# Antibody mutations at the surface of an archaeal putative transcriptional regulator

The binder, an antibody Fv, covered a helix, a neighboring strand and the following loop of a putative transcriptional regulator from Archaea. This surface mixed acidic and basic side chains with an exposed tyrosine and small nonpolar residues. All structures and binding effects described here were computed, not measured.

Target: MKDLTAFQRDLLYAIASLDEPYGLGIKEELESYYDDDVNTGRVYQNLGKLVDSEYVEKAAIDKRTNSYTLTAKATTAMDDRQTWETKQVQRIDAGDTTPSAEAETHS

Starting Fv: VH: QVQLVQSGAEVKKPGASVKVSCKGSGYTFTNWYIHWVRQAPGQRLEWIGEILPRSETAKYNQKFKGRVTLTVDISASTAYMELSSLRSEDTAVYYCARDSALGALDIWGQGTLVTVSS VL: DVVMTQSPLSLPVTPGEPASISCRSSQSLLGFDGLIQLNWYLQKPGQSPQLLIYGASNRASGVPDRFSGSGSGTDFTLKISRVEAEDVGVYYCMQDLPDSSTFGQGTKVEIK

Folding the sequences together gives this model.
Amino acid sequence: MKDLTAFQRDLLYAIASLDEPYGLGIKEELESYYDDDVNTGRVYQNLGKLVDSEYVEKAAIDKRTNSYTLTAKATTAMDDRQTWETKQVQRIDAGDTTPSAEAETHS
Amino acid sequence: QVQLVQSGAEVKKPGASVKVSCKGSGYTFTNWYIHWVRQAPGQRLEWIGEILPRSETAKYNQKFKGRVTLTVDISASTAYMELSSLRSEDTAVYYCARDSALGALDIWGQGTLVTVSS
Amino acid sequence: DVVMTQSPLSLPVTPGEPASISCRSSQSLLGFDGLIQLNWYLQKPGQSPQLLIYGASNRASGVPDRFSGSGSGTDFTLKISRVEAEDVGVYYCMQDLPDSSTFGQGTKVEIK
């Protein structure tokens, strides 16, 4: 994951959220997440980079429709990233708690 | 490392048939369309057809009037183009090319010269 | 049938000058997903064609940024901001709608 842009990382999660990830569905998932339009060429250019780097496997369904699936490389990298992210977020929560105010629950 | 390697040059007489091979390597062969394109000497590129190896589904340029057949051998990662009832105007370099994400031909074979002469 | 028309058919250039190639289709190339089904190729002398631009405006991997594509609907343009000697060859536009694919006539770019 550390070798990917933020947009490429978001693409992996968009693929993971879909039962049959194709380019249009992946674009729509990102647009929903960003609450904004996403350029189609940017989506497909970055999907191509993820295929070249073996994070994603492409399979043509017909002339204009490709299925995109996560590889084991991708799922392993996403699991590793989630572990690291969880540890970072936990440090934020621990920083809000004072030692003598541990029982206060409003935060 | 993604490659398409074509069979060697051929010399044919009018009325014969030719079968050109295109071996793919470095990628999952069944997952990507293969297109065939030709170029007569000094002429433009001309699309012949396309095939998806996984489904063996092909589409053709109607100009060839059913003279062309596209096939694959999935176990050999090889695509074939057969052109029948050859004419002198079929003399050309024949290319195979891999379709990218959206129908762009990103990897091309080296070309196969087919010469049709009496 | 989709007809693809390029102009000019011959384009002599001086190195360092810009170049512009026009491509027109007989019907809209806008795809269902919003991606335009128009690609550009360069065939250098004695070589196989190589992809330059896909989806009207997206540079293929390894293509220098002096190449740019634009257009929508039926009218498309390839621009080279500063032509280099290695850019000589024949440039083709190609439509790739579901039923067929069609190349333009080609534009021969050469040093004058």
């Amino acid at each position: 994951m550390k070798d990917l842009t933020a947009f490429q990382r978001d693409l992996l999660y968009a693929i993971a959220s879909l039962d049959e990830p194709y380019g249009l569905g992946i674009k729509e998932e990102l647009e929903s997440y960003y609450d904004d339009d996403v350029n189609t060429g940017r989506v497909y250019q970055n999907l191509g980079k993820l295929v070249d780097s073996e994070y994603v496997e492409k399979a043509a369904i017909d002339k204009r429709t490709n299925s995109y699936t996560l590889t084991a490389k991708a799922t392993t990298a996403m699991d590793d990233r989630q572990t690291w992210e969880t540890k970072q977020v936990q440090r934020i929560d621990a920083g809000d708690t004072t030692p003598s105010a541990e029982a206060e629950t409003h935060s | 490392q993604v490659q398409l390697v074509q069979s060697g040059a051929e010399v044919k007489k009018p009325g014969a048939s030719v079968k050109v091979s295109c071996k793919g390597s470095g990628y999952t062969f069944t997952n990507w369309y293969i297109h065939w394109v030709r170029q007569a000497p000094g002429q433009r590129l001309e699309w012949i057809g396309e095939i998806l190896p996984r489904s063996e589904t092909a589409k053709y340029n109607q100009k060839f009037k059913g003279r062309v057949t596209l096939t694959v051998d999935i176990s050999a990662s090889t695509a074939y183009m057969e052109l029948s009832s050859l004419r002198s105007e079929d003399t050309a370099v024949y290319y195979c090319a891999r379709d990218s994400a959206l129908g762009a031909l990103d990897i091309w074979g080296q070309g196969t010269l087919v010469t049709v002469s009496s | 049938d989709v007809v693809m028309t390029q102009s000019p058919l011959s384009l002599p250039v001086t190195p360092g000058e810009p170049a512009s190639i026009s491509c027109r289709s007989s019907q809209s190339l806008l795809g269902f997903d919003g991606l335009i089904q128009l690609n550009w190729y360069l065939q250098k002398p004695g070589q196989s064609p190589q992809l330059l631009i896909y989806g009207a405006s997206n540079r293929a991997s390894g293509v220098p940024d002096r190449f740019s594509g634009s257009g929508s609907g039926t009218d498309f343009t390839l621009k080279i901001s500063r032509v280099e000697a290695e850019d000589v060859g024949v440039y083709y536009c190609m439509q790739d709608l579901p039923d067929s694919s069609t190349f333009g006539q080609g534009t021969k770019v050469e040093i004058k």

Numbering is sequential along each chain. The prefixes H: and L: mark the binder's heavy and light chains, and unprefixed residues belong to the target.

## 1. H:T28D/H:L102K

H:Thr28 in CDR-H1 hydrogen-bonded to Glu57, while H:Leu102 in CDR-H3 lay against Tyr44 and made a backbone hydrogen bond to Arg64. Predicted binding was far weaker, and the variant could not be placed reliably. Repulsion near Glu57 or Arg64 may have contributed.

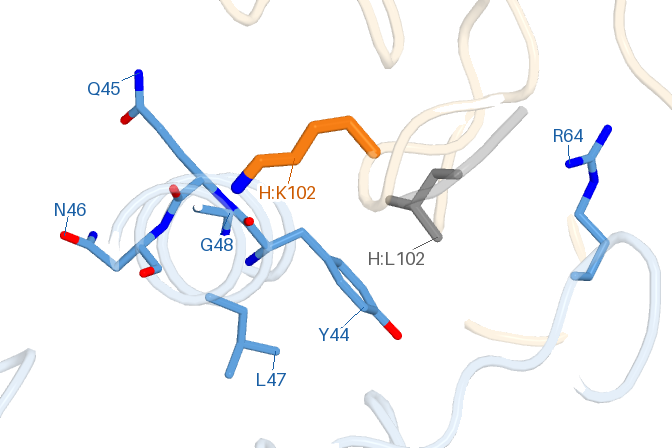
H:L102K overlaid on the parent pose near Tyr44, Gly48 and Arg64, with the old side chain gray, the new one orange and target residues blue. In every panel, a dashed line is a polar contact in that particular model; only those that persist from model to model count as bonds in the text.

## 2. H:S100G/H:D106R

In CDR-H3, the H:Ser100 backbone hydrogen-bonded to Lys58, and H:Asp106 had no lasting target contact. The pair was computed to be favorable and entered the parent sequence.

In a shifted pose, H:Gly100 kept the backbone bond, H:Arg106 formed a salt bridge with Asp52, and H:Asp99 paired with Lys58. H:Ala101 settled against Gly48 and Val51, while losses included the bridge from L:Asp96 to Lys63. Better charge matching probably helped, and glycine may have eased the shift.

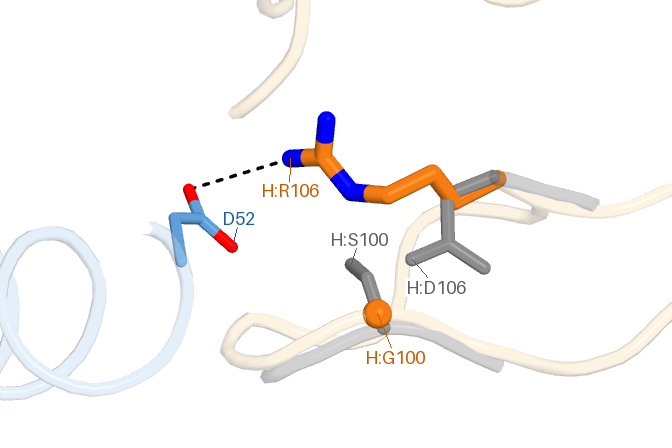
H:S100G/H:D106R with Asp52, the old binder superimposed on the new pose.

## 3. H:N31D/H:A101Y

H:Asn31 in CDR-H1 hydrogen-bonded to Glu57 and the strand backbone; H:Ala101 touched Gly48 and Val51. The calculation strongly disfavored this variant and gave no dependable pose. Aspartate may have repelled Glu57, or tyrosine may have crowded the helix.

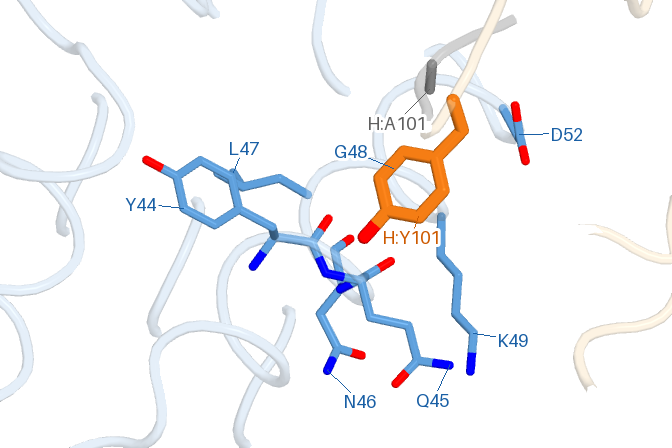
H:A101Y overlaid on the parent pose near Tyr44, Gly48 and Asp52.

## 4. H:G100D/H:R106A/L:D33Y

H:Gly100 bonded to Lys58, H:Arg106 paired with Asp52, and L:Asp33 in CDR-L1 rested on Tyr44. Together the mutations were predicted to be highly deleterious, leaving the binding geometry uncertain. A lost salt bridge or crowding at the former glycine could explain this, but the effects were not separated.

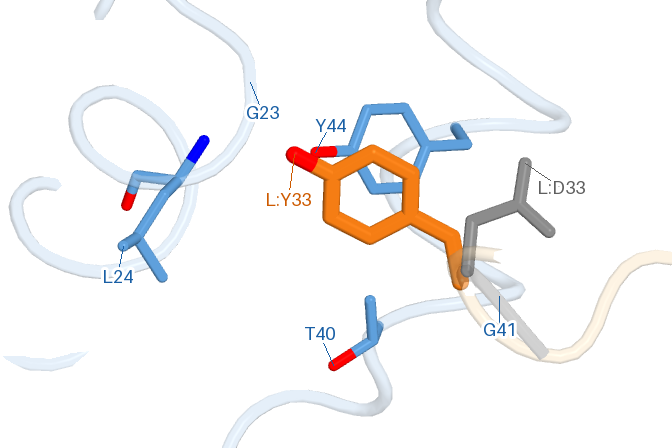
L:D33Y overlaid on the parent pose near Leu24, Thr40 and Tyr44.

## 5. H:L52S/H:R54F

In CDR-H2, H:Leu52 contacted Ala60, and H:Arg54 grazed Ala59 through Ile61. Predicted binding was much weaker, and no trustworthy complex emerged. Serine may have been too small and polar to cover Ala60, although phenylalanine could also have interfered.

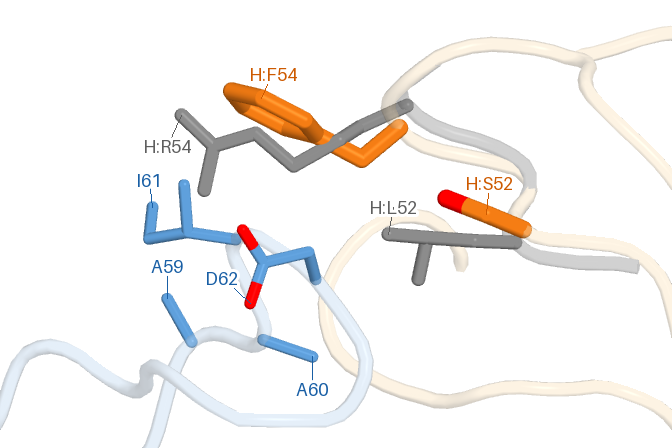
H:L52S/H:R54F overlaid on the parent pose beside Ala59 through Asp62.

## 6. H:N31H/H:R54G/H:R106A

H:Asn31 bonded to Glu57 and the strand backbone, H:Arg54 brushed the same strand, and H:Arg106 bridged to Asp52. This combination was computed to be very unfavorable, with no reliable placement. It probably disturbed polar contacts on the strand and helix at once.

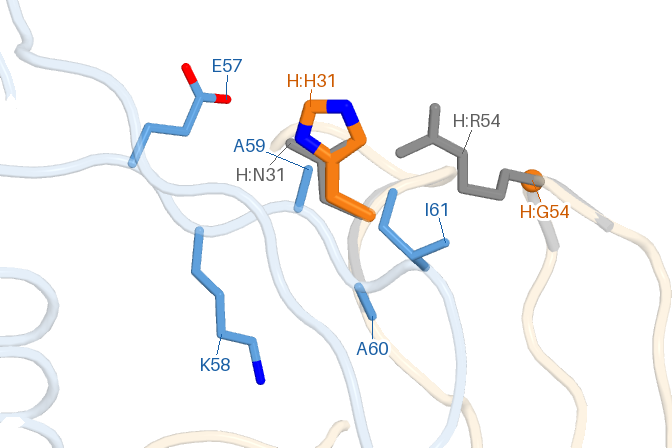
H:N31H/H:R54G overlaid on the parent pose along Glu57 through Ile61.

## 7. H:L52F/H:D99K

H:Leu52 sat against Ala60, and H:Asp99 in CDR-H3 paired with Lys58. The mutations were predicted to be very harmful, and the pose was unresolved. Lysine facing Lys58 was a likely cause, possibly compounded by extra bulk at Ala60.

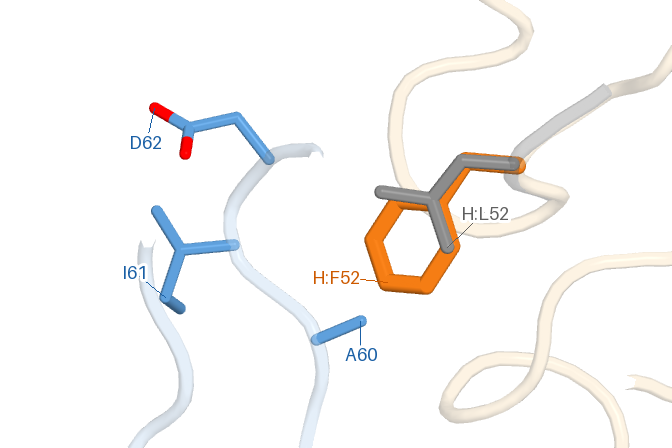
H:L52F overlaid on the parent pose near Ala60, Ile61 and Asp62.

## 8. H:L102G

In the parent sequence, H:Leu102 lay over Gly48 on the helix. The calculation disfavored its replacement. Glycine only skimmed Tyr44, and the pose shifted, gaining CDR-L1 contacts but losing hydrogen bonds from H:Thr28 and H:Gly100. Leucine's bulk or lower flexibility may have steadied CDR-H3.

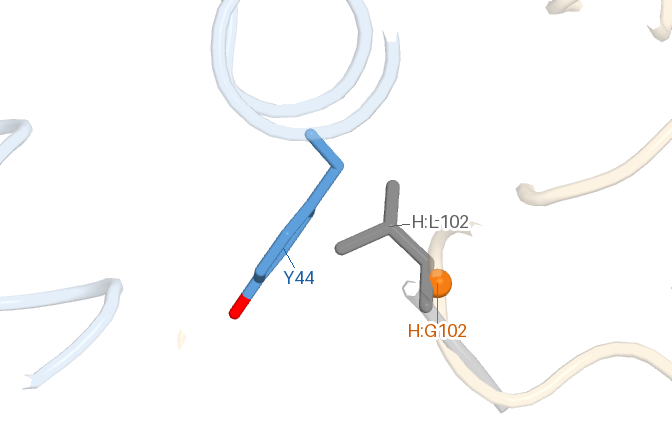
H:L102G near Tyr44, the old binder superimposed on the new pose.

## 9. H:G103D/L:D33Y/L:Q37E

L:Asp33 touched Tyr44, whereas H:Gly103 in CDR-H3 and L:Gln37 in CDR-L1 had no persistent target partner. Predicted binding was stronger, and all three mutations were carried forward.

H:Asp103 formed a salt bridge with Lys58. L:Tyr33 lay against Thr40 and Tyr44 and hydrogen-bonded to the Arg64 backbone, while L:Glu37 remained unengaged. Aromatic packing and charge pairing could both have contributed.

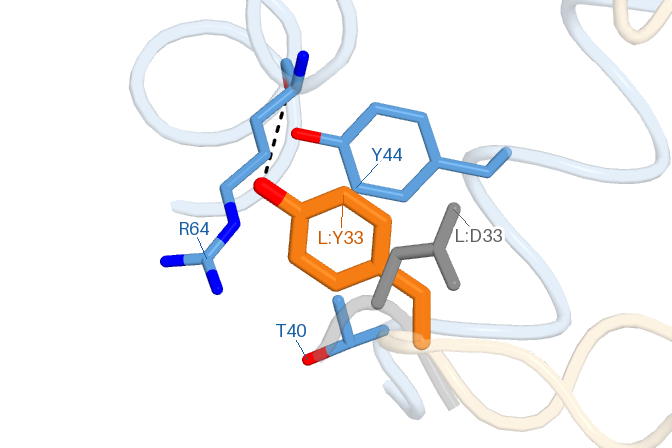
L:D33Y with Thr40, Tyr44 and Arg64.

## 10. L:Y33D

This reversion replaced the tyrosine that contacted Thr40, Tyr44 and Arg64. It was computed to be unfavorable. Aspartate scarcely reached Thr40, and the bridge from H:Arg106 to Asp52 also disappeared. The ring thus appeared useful in its own right, probably by covering more of the helix.

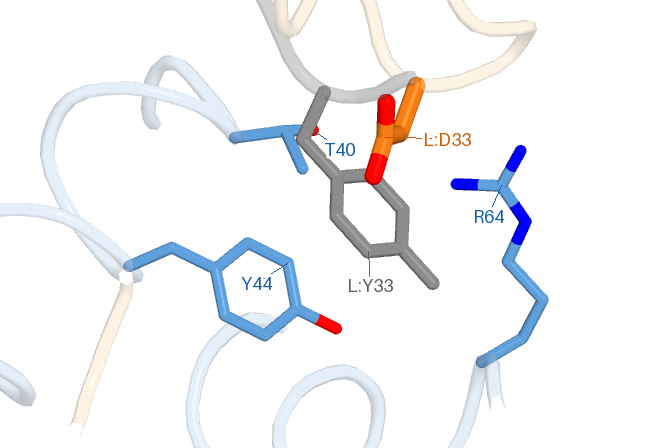
L:Y33D with Thr40, Tyr44 and Arg64.

## 11. H:R106A

H:Arg106, the salt-bridge partner of Asp52, was here mutated alone. Predicted binding weakened. Alanine made no stable contact, and H:Leu102 left Gly48. Framework residue L:Tyr54 gained a hydrogen bond to Asp52, which apparently could not replace the charge pair.

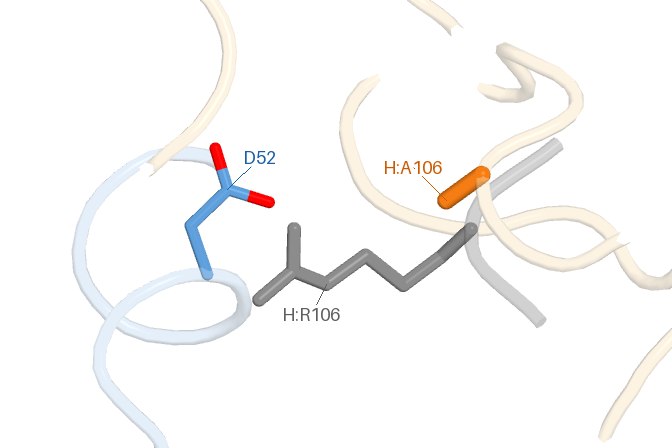
H:R106A with Asp52.

## 12. H:N31I

H:Asn31 hydrogen-bonded to Glu57, touched Ala59 and shared a backbone hydrogen bond with Ala60. Isoleucine was predicted to be strongly deleterious. It kept the latter two contacts but lost the Glu57 bond, and heavy-chain packing against Ile61 and Lys63 fell away. The polar amide probably helped align the binder along the strand.

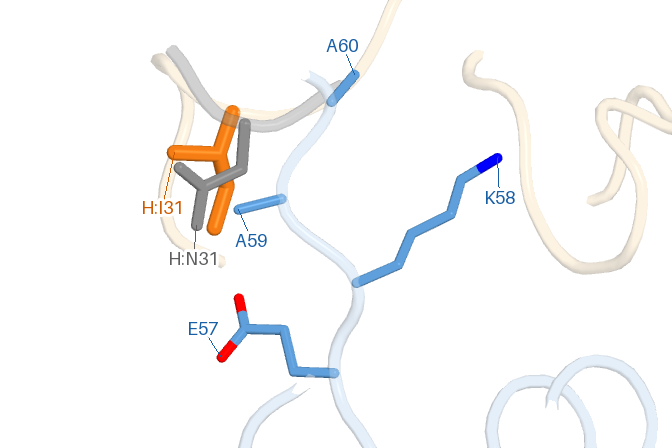
H:N31I beside Glu57 through Ala60.

## 13. H:S55N

H:Ser55 in CDR-H2 had no consistent target contact. The calculation favored asparagine, which joined the parent sequence. It made only glancing contact with Ile61, while H:Leu102 lost its contact with Gly48 and L:Tyr33 its bond to Arg64. These contacts did not explain the gain.

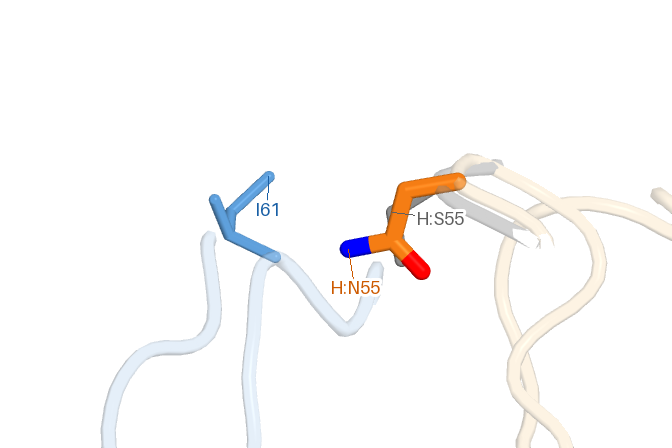
H:S55N with Ile61.

## 14. H:T28V/H:R106L/L:F32I

H:Thr28 bonded to Glu57, H:Arg106 paired with Asp52, and L:Phe32 in CDR-L1 leaned on Arg64. The variant was predicted to be harmful. Valine merely brushed Glu57, and neither leucine nor isoleucine held a target contact. Losing the arginine probably mattered, as in variant 11, but the other mutations may have shared the cost.

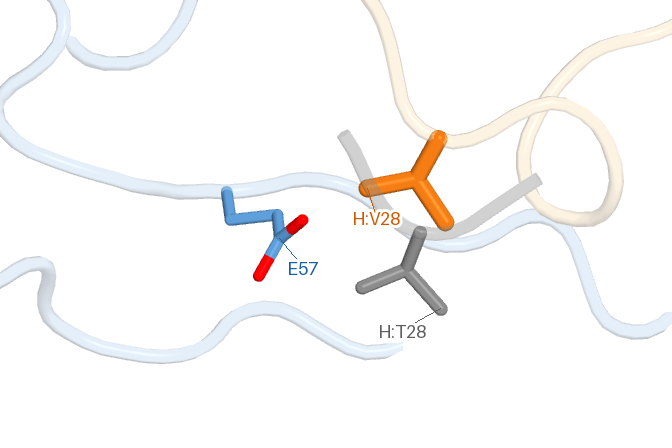
H:T28V with Glu57.

## 15. L:D96T

L:Asp96 in CDR-L3 lightly touched Lys63. Threonine was predicted to be neutral and was not kept. It made no lasting contact, consistent with a peripheral position. Elsewhere, L:Tyr54 met Lys49 and H:Asp103 lost its bridge to Lys58, suggesting that this bridge was not essential.

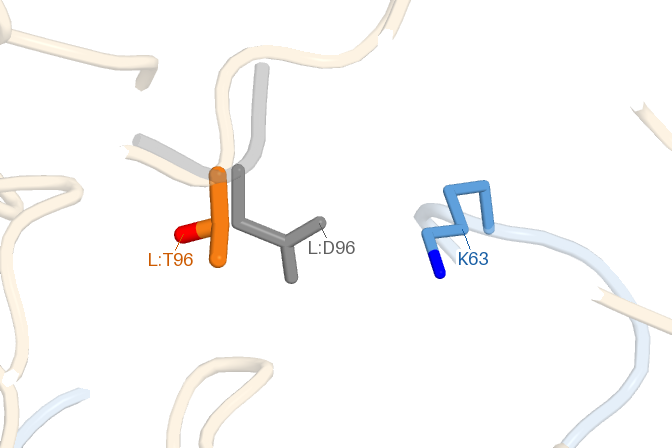
L:D96T with Lys63.

## Final design and target preferences

Variant 13 was the best overall, with far stronger predicted binding than the start. It carried H:S55N/H:S100G/H:G103D/H:D106R/L:D33Y/L:Q37E.

Final Fv: VH: QVQLVQSGAEVKKPGASVKVSCKGSGYTFTNWYIHWVRQAPGQRLEWIGEILPRNETAKYNQKFKGRVTLTVDISASTAYMELSSLRSEDTAVYYCARDGALDALRIWGQGTLVTVSS VL: DVVMTQSPLSLPVTPGEPASISCRSSQSLLGFYGLIELNWYLQKPGQSPQLLIYGASNRASGVPDRFSGSGSGTDFTLKISRVEAEDVGVYYCMQDLPDSSTFGQGTKVEIK

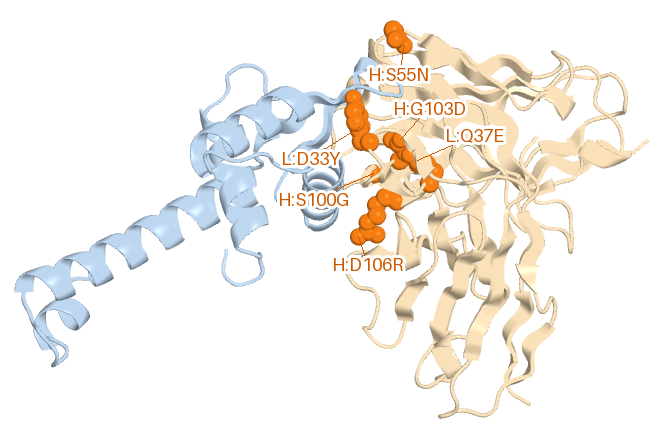
The final complex, with the target pale blue, the binder pale orange and side chains that differ from the start as orange spheres.

Single mutations gave the clearest guidance. The predictions favored an amide at H:31 for Glu57, arginine at H:106 for Asp52, and tyrosine at L:33 against Thr40 and Tyr44. They also preferred leucine to glycine at H:102 and, for unclear reasons, asparagine at H:55.

Less certainly, combined mutations pointed to an acid at H:99 facing Lys58, small residues at H:100 and H:101, a hydroxyl at H:28 for Glu57, and leucine at H:52 over Ala60. H:Trp32, H:Tyr33 and H:Glu50 also supported the modelled interface but were never varied. The calculations argued against placing like charges opposite Glu57 or Lys58, adding bulk beside Gly48, and trading the polar partners of Glu57 and Asp52 for nonpolar side chains.